# Engineering a nanobody against a Spirochaetales glutaredoxin

Target, a glutaredoxin from Spirochaetales (possibly one domain of it): MFDYVEYITVEGPNKNHDVEVYALSTCGFCKRALAFLRDQGISHRYIHVDLIPIEIKNKIKEALHDQFKEHVSFPFAVIDGKTTLIGFIESDWRKTLLDTK

Starting nanobody, numbered sequentially along the chain: QVQLQESGGGLEQPGGSLRLSCATSGVTYSLYETGWYRQAPGKQRELVATFDSAGITYYADFVEGRFTISRDNAKNTVYLQMNGLRPEDTAVYYCHALVLQGSERILKQYWGQGTQVTVSS

Modelled complex:
Amino acid sequence: MFDYVEYITVEGPNKNHDVEVYALSTCGFCKRALAFLRDQGISHRYIHVDLIPIEIKNKIKEALHDQFKEHVSFPFAVIDGKTTLIGFIESDWRKTLLDTK
Amino acid sequence: QVQLQESGGGLEQPGGSLRLSCATSGVTYSLYETGWYRQAPGKQRELVATFDSAGITYYADFVEGRFTISRDNAKNTVYLQMNGLRPEDTAVYYCHALVLQGSERILKQYWGQGTQVTVSS
């Protein structure tokens, strides 16, 4: 979503959604969210915002807040450029990513 | 072609120990992250532990200090030392790997076939 972010892409067979995850490398819920995506074969991009320069991290948080009007906490997922999932609640992630519309 | 081969599963008594091994072959660029998942009958597969390229480890809460993930870089092998085994640890344990695909930011996922761990009640 942001040109200045060097996302890491994890390829998977389920490409039904454009999935971007902003995470902290030491966060258990972030680990669980990414593990869920991997277990379900969902293709996604992610970045550990605690492992990049602080000015880029702050730019990301401000941009997410401005675009989605959400308090930024992690994991922060953007689905198809418009829907947000904040925190890892498996039932919400399943509904958004695995249910048919 | 990347392949993951688990070994070391088996039958153990409560309080016992097992060491799982995951040998990785066919990695052309680099191994970005390795880890262990488990799946008990009728349950969803869940993350147990990871070991990333920086040497940082993660353990699920249910591990409670009983398991240790480690890696021998010379052998391209990841281990899960399982101590204090409980009947609820009974599951198929799967090795998982994220492997760089020539691009510094594109990873492919690989799964092993699984190894059964059974802890008698």

All structures and binding effects described here are predicted by computation rather than measured in the laboratory.

## The CDR3 strand and its surroundings

The first mutant of the starting nanobody, our initial reference, is Tyr58→Val/Leu107→Met. Tyr58 in CDR2 rests against target Lys31, while Leu107 in CDR3 contacts target Ile8 and Val10 and forms backbone hydrogen bonds with target Thr9 and Glu11. Predicted affinity decreases sharply, and no reliable complex emerges. Valine may be too short, or methionine too flexible, to preserve the packing.

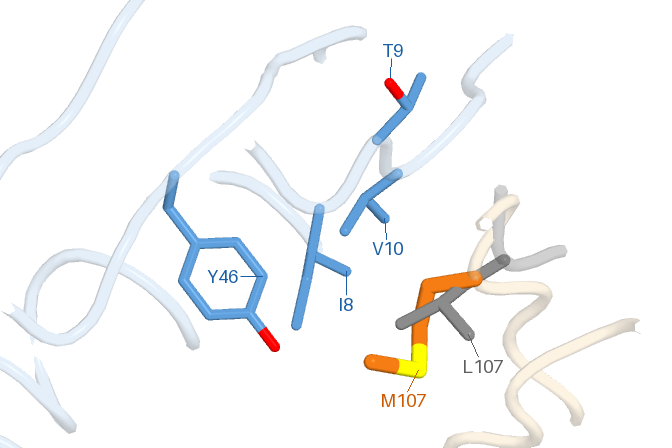
Leu107→Met beside target Ile8, Thr9, Val10 and Tyr46, with the old side chain gray, the new one orange and target residues blue. Only one of the repeated predictions is pictured each time, with dashes for its possible hydrogen bonds; the description keeps to bonds found in a majority of the models.

Tyr32→Phe/Thr50→His/Tyr58→Asp alters a CDR1 residue that grazes target Ile8 and Tyr46, and two CDR2 residues that meet target Lys31, Thr50 only lightly. The mutant underperforms badly in silico. Its placement is uncertain, but histidine could crowd the site, and aspartate gives up an aromatic surface.

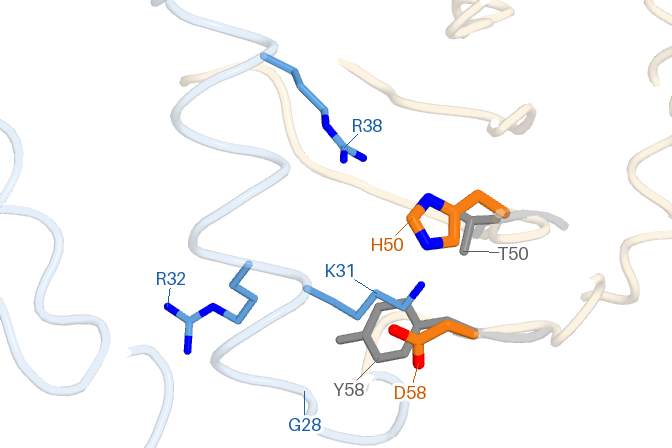
Tyr58→Asp and Thr50→His, overlaid on the reference pose near target Gly28, Lys31, Arg32 and Arg38.

Ile106→Tyr/Leu107→Pro changes the residue lying against target Glu11 and its backbone-paired neighbour. This is predicted to weaken binding greatly, leaving no dependable pose. Proline lacks an amide hydrogen and probably disrupts the pairing with the target strand.

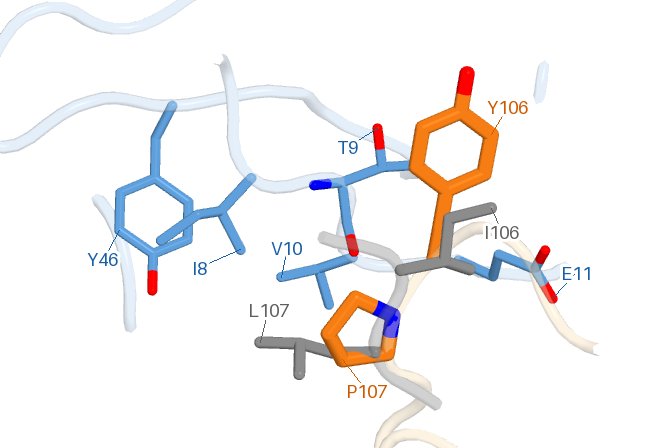
Leu107→Pro and Ile106→Tyr, overlaid on the reference pose along target Ile8 to Glu11.

In Tyr32→Ile/Leu98→Glu, both original residues make glancing contacts: Tyr32 with target Ile8 and Tyr46, and CDR3 Leu98 with target Val10 and Arg38. Predicted affinity decreases steeply, and the binding mode is unresolved. Although glutamate could complement arginine, placing a charge beside valine may be costly, as may losing the ring.

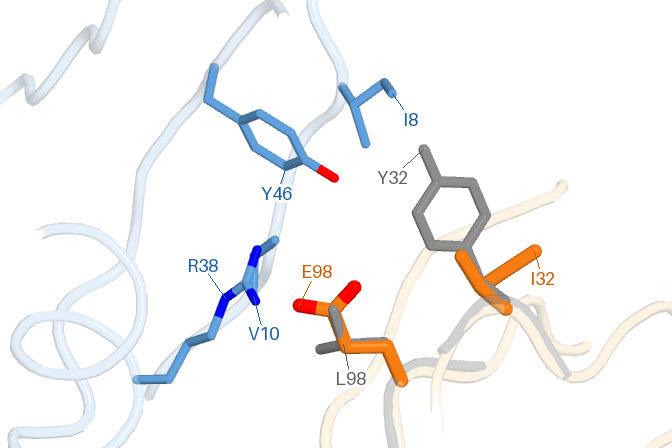
Leu98→Glu and Tyr32→Ile, overlaid on the reference pose near target Ile8, Val10, Arg38 and Tyr46.

Next comes Arg105→His/Ile106→Phe/Lys108→Thr. Arg105 forms a salt bridge with target Glu6 and pairs with the backbone of target Thr9; Ile106 contacts target Glu11, which Lys108 only brushes. The mutant strongly underperforms in silico and has no trustworthy pose. Removing positive charge near two glutamates is one plausible cause, and the bulk of phenylalanine another.

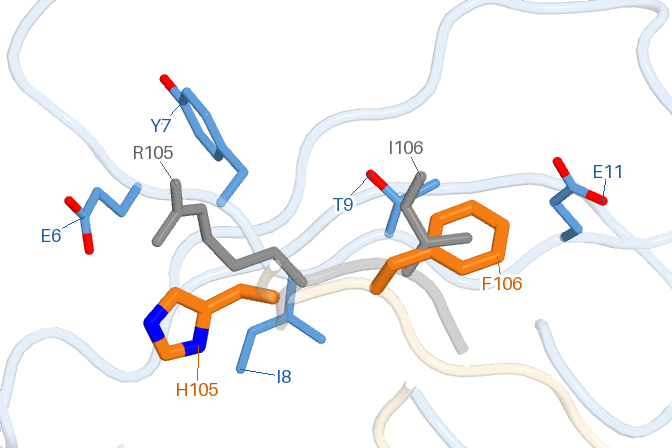
Arg105→His and Ile106→Phe beside target Glu6 to Thr9 and Glu11.

Thr50→Asp/Leu98→Glu/Ile106→Leu replaces light contacts with target Lys31, Val10 and Arg38, along with the packing against target Glu11. It is predicted to weaken binding severely, with no settled complex. The new acids may be hard to accommodate even near basic residues, and leucine favors an extended strand less than isoleucine does.

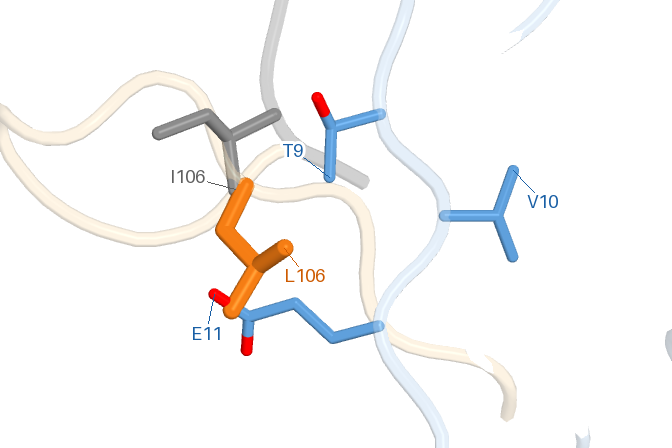
Ile106→Leu, overlaid on the reference pose beside target Thr9, Val10 and Glu11.

## Around target Glu11

Ile106→Val/Lys108→Val changes two residues that touch target Glu11, the lysine only faintly. Predicted affinity is essentially unchanged, so the reference stays. Val106 keeps the contact, while Val108 makes no lasting one. Like isoleucine, valine branches at the β-carbon, which probably suits this strand.

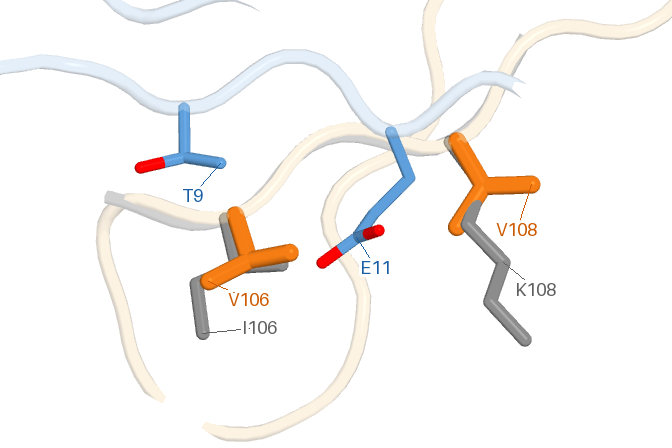
Ile106→Val and Lys108→Val near target Thr9 and Glu11.

Tyr32→Ile/Arg105→Met/Gln109→Asp alters the light contact with target Ile8 and Tyr46, the salt bridge to target Glu6, and a CDR3 glutamine that lies against target Val10 and Arg38 and hydrogen-bonds to the target Glu11 backbone. Predicted affinity decreases drastically, and no pose is convincing. Methionine cannot form a salt bridge, and aspartate has no side-chain donor to offer a backbone carbonyl; either might contribute.

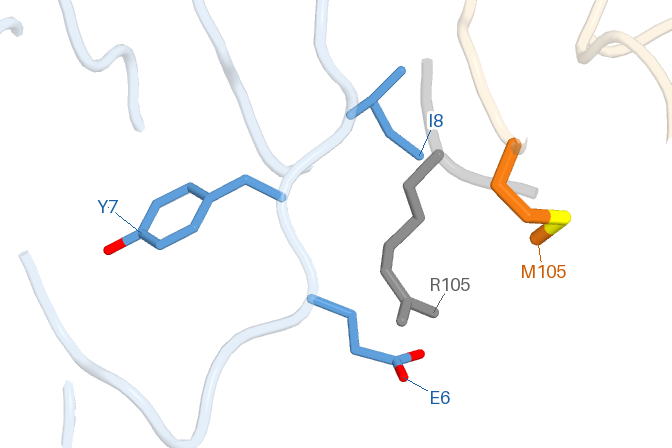
Arg105→Met beside target Glu6, Tyr7 and Ile8.

Gln101→Arg/Ile106→Val combines a CDR3 position that has no persistent target contact with the one resting on target Glu11. The pair is predicted to strengthen binding and becomes the reference. Arg101 forms a salt bridge with that glutamate, and Val106 retains its packing. The added charge pair is the likely benefit, although arginine is not tested alone.

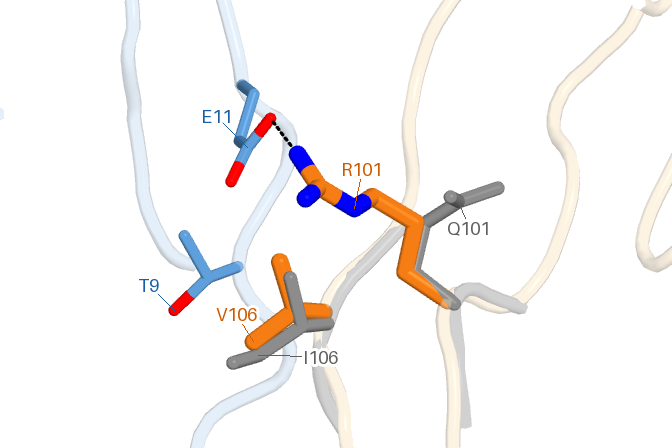
Ile106→Val and Gln101→Arg near target Thr9 and Glu11.

Tyr32→Lys/Arg101→Trp/Leu107→Met replaces that bridging arginine and both residues that touch target Ile8. The mutant underperforms by a wide margin in silico, without a reliable pose. Tryptophan cannot pair its charge with target Glu11, and lysine seems a poor partner for a hydrophobic patch.

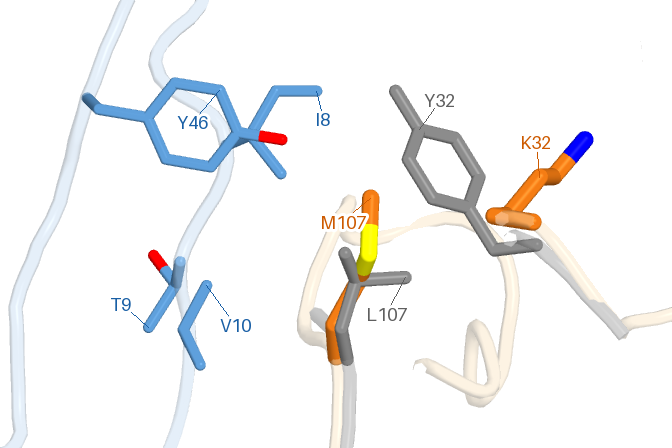
Leu107→Met and Tyr32→Lys beside target Ile8, Thr9, Val10 and Tyr46.

## The margins of the interface

Thr34→Val/Glu104→Arg changes residues in CDR1 and CDR3 that have no stable target contact. The mutant performs about as well as the reference in silico and is not retained. Neither new side chain engages the target, which presumably explains why even a charge reversal matters little.

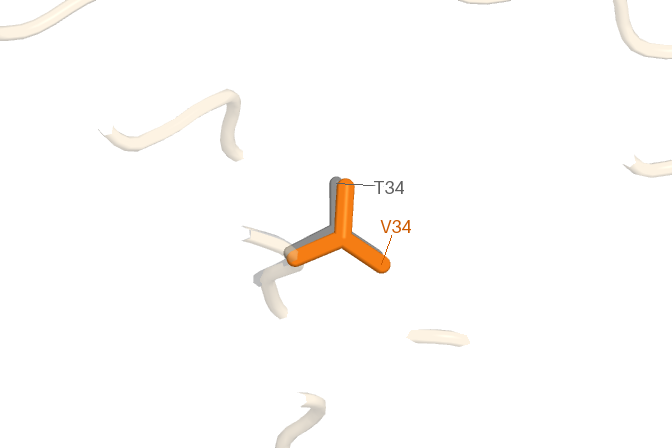
Thr34→Val, with no target residue close enough to be drawn.

In Tyr32→Ser/Val106→Leu, the original residues skim target Ile8 and Tyr46 and lie against target Glu11, respectively. Predicted affinity decreases markedly, and the complex is poorly defined. Losing the ring, the β-branch or both could be responsible.

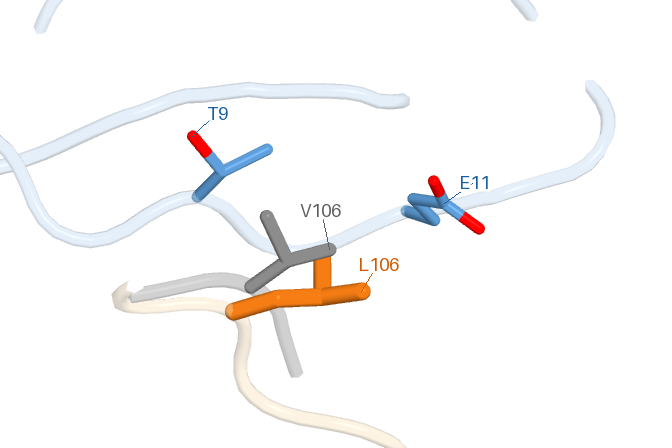
Val106→Leu beside target Thr9 and Glu11.

Thr50→Asn/Leu98→Trp revisits the light contacts with target Lys31 and with target Val10 and Arg38. It is predicted to weaken binding greatly, again without a clear pose. Every mutant at either position has fared poorly, suggesting that these residues may shape the binding surface despite touching little.

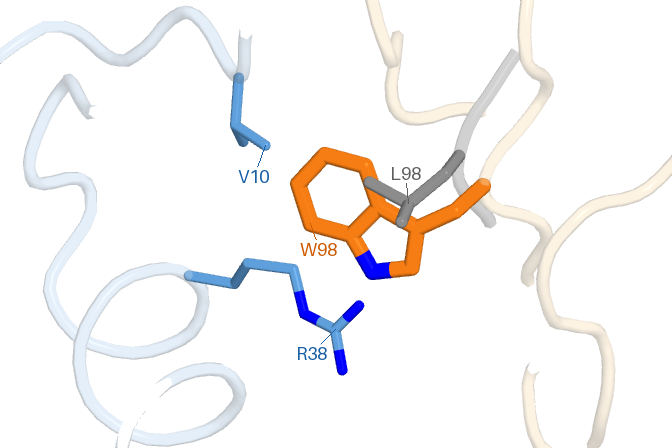
Leu98→Trp beside target Val10 and Arg38.

Ala54→Gly/Leu100→Pro changes CDR2 and CDR3 residues that do not consistently touch the target. This mutant outperforms the reference in silico and takes its place. Neither new residue engages the target, so contacts do not explain the gain. Glycine may ease a turn, or proline may stiffen CDR3 in a useful shape.

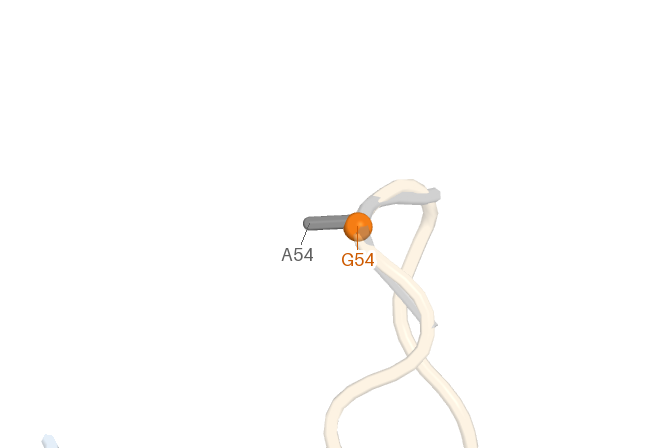
Ala54→Gly, with no target residue near enough to be drawn.

Tyr29→Ser/Tyr58→Asp/Lys108→Arg follows. In the current reference, Tyr58 lies against target Gly28 and Lys31, while CDR1 Tyr29 and Lys108 have no regular partner on the target. Predicted affinity decreases substantially. Yet Asp58 forms a salt bridge with target Lys31, and Arg108 with target Glu11. These may not repay the loss of the ring's packing, including its contact with target Gly28. Ser29 remains out of contact but could affect loop shape.

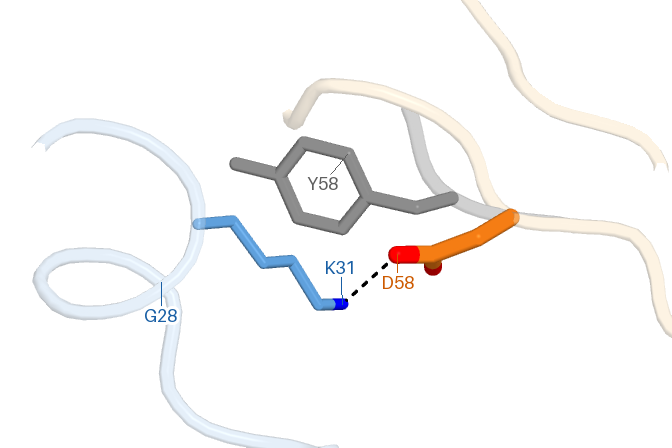
Tyr58→Asp beside target Gly28 and Lys31.

## Along target Ile8 to Glu11

Glu104→Arg/Lys108→Arg changes two CDR3 residues currently without steady target contacts. Predicted affinity holds level, and the reference stays. Arg104 finds no partner, while Arg108 bridges to target Glu11. That glutamate already pairs with the nanobody's Arg101, so a second cation may add little.

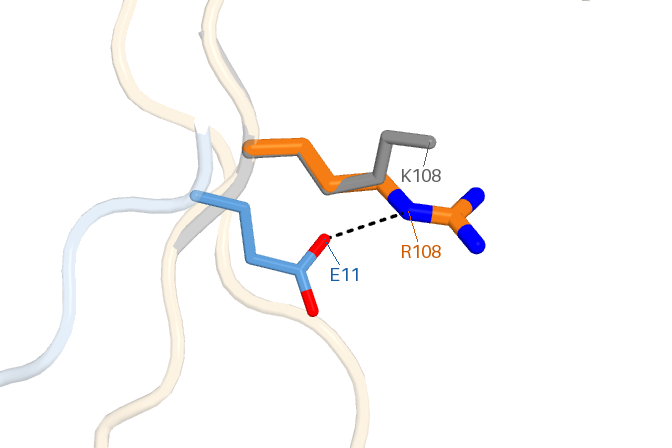
Lys108→Arg beside target Glu11.

Arg101→Lys/Val106→Thr/Leu107→Phe alters both the salt bridge and the packing at target Glu11, plus the contact with target Ile8 and Val10. The mutant roughly matches the reference in silico and is not carried forward. Lys101 preserves the bridge, and Thr106 touches target Thr9 and Glu11. Phe107 loses target Val10 but keeps target Ile8 and the backbone bonds. Conserving charge, β-branching and hydrophobicity appears sufficient.

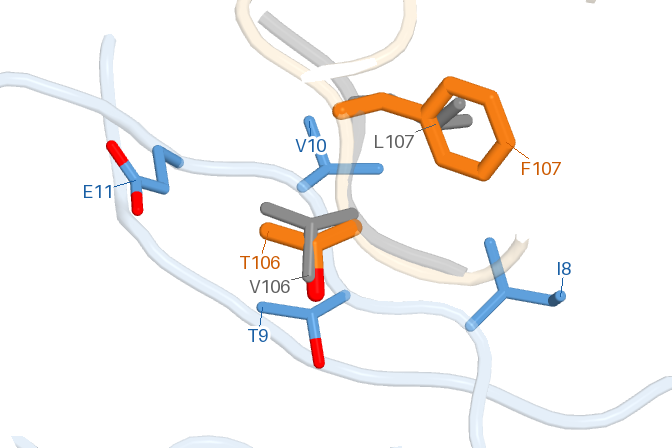
Leu107→Phe and Val106→Thr along target Ile8 to Glu11.

Tyr32→Phe/Tyr59→Asn/Lys108→Arg changes the ring that grazes target Ile8 and Tyr46, together with CDR2 and CDR3 residues lacking steady contacts. Predicted affinity increases, making this the reference. Phe32 now packs against target Ile8, and Arg108 bridges to target Glu11. Asn59 stays out of contact, and the nanobody's Tyr58 loses target Gly28. Removing the hydroxyl may let the ring settle onto the hydrophobic patch, though no replacement is isolated. Phe32 also appeared in the poorly performing second mutant, which points suspicion at its companions there.

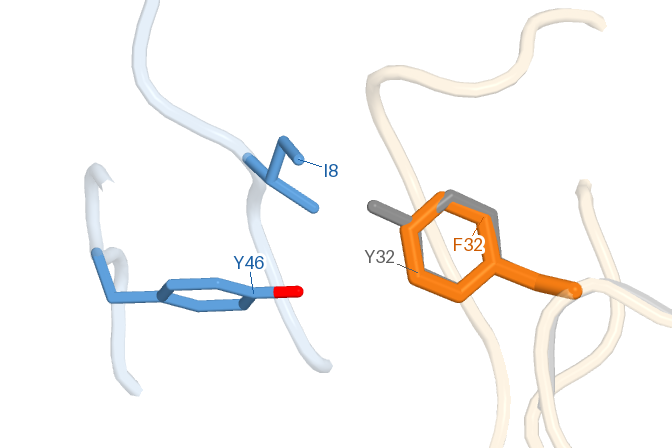
Tyr32→Phe beside target Ile8 and Tyr46.

Arg101→Tyr/Leu107→Ile replaces an arginine that packs and pairs with target Glu11, and the leucine on target Ile8 and Val10. The combination is predicted to weaken binding sharply. Tyr101 loses hold of the target, whereas Ile107 keeps the packing and backbone bonds and adds target Thr9; the nanobody's Tyr58 regains target Gly28. The missing salt bridge is the likelier cause, consistent with the earlier Trp101 mutant, although isoleucine may also fit less well.

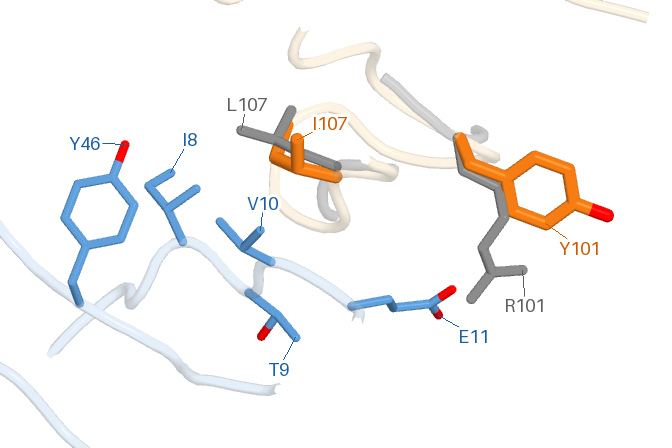
Leu107→Ile and Arg101→Tyr near target Ile8 to Glu11 and Tyr46.

## The interface as a whole

The best design carries Tyr32→Phe/Ala54→Gly/Tyr59→Asn/Leu100→Pro/Gln101→Arg/Ile106→Val/Lys108→Arg. It far outperforms the starting nanobody in silico, and its interface is predicted with confidence.

Its sequence is: QVQLQESGGGLEQPGGSLRLSCATSGVTYSLFETGWYRQAPGKQRELVATFDSGGITYNADFVEGRFTISRDNAKNTVYLQMNGLRPEDTAVYYCHALVPRGSERVLRQYWGQGTQVTVSS

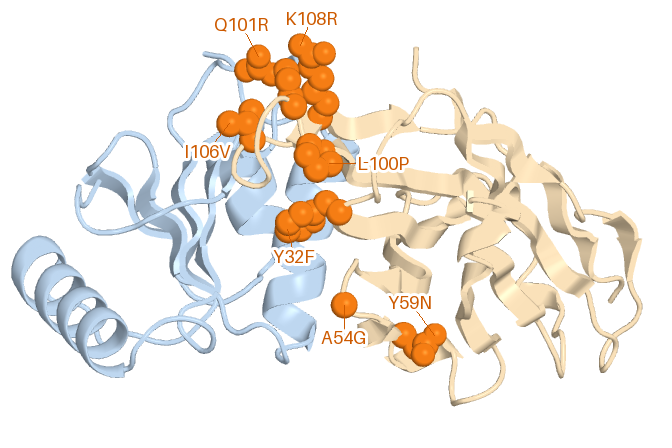
The final complex, with the target pale blue, the nanobody pale orange and side chains that differ from the start as orange spheres.

The predictions favor a CDR3 whose residues 105 and 107 pair with the backbone of target Thr9 and Glu11. They favor a β-branched residue at nanobody position 106, leucine or phenylalanine at 107, and phenylalanine at 32, the last two against target Ile8. Target Glu11 suits arginine or lysine at nanobody position 101, with less evidence of benefit from Arg108. The nanobody's Arg105 packs against target Glu6, though their salt bridge is absent from the final model, and its Gln109 contacts target Val10, Glu11 and Arg38.

On the target's helices, the modelled interface places the nanobody's Tyr58 against target Lys31, Tyr37 and Leu47 against target Ala35, Glu33 and His96 against target Arg38, Arg45 and Trp111 against target Asp39, and Gln44 against target Arg94. Of these, only Tyr58 is varied.

The predictions disfavor nanobody mutants with proline or methionine at 107, leucine or aromatic rings at 106, aromatic rings at 101, non-aromatic residues at 32 or 58, or replacements of Thr50, Leu98, Arg105 or Gln109. Because every mutant combines replacements, these cautions apply most firmly to the combinations tried.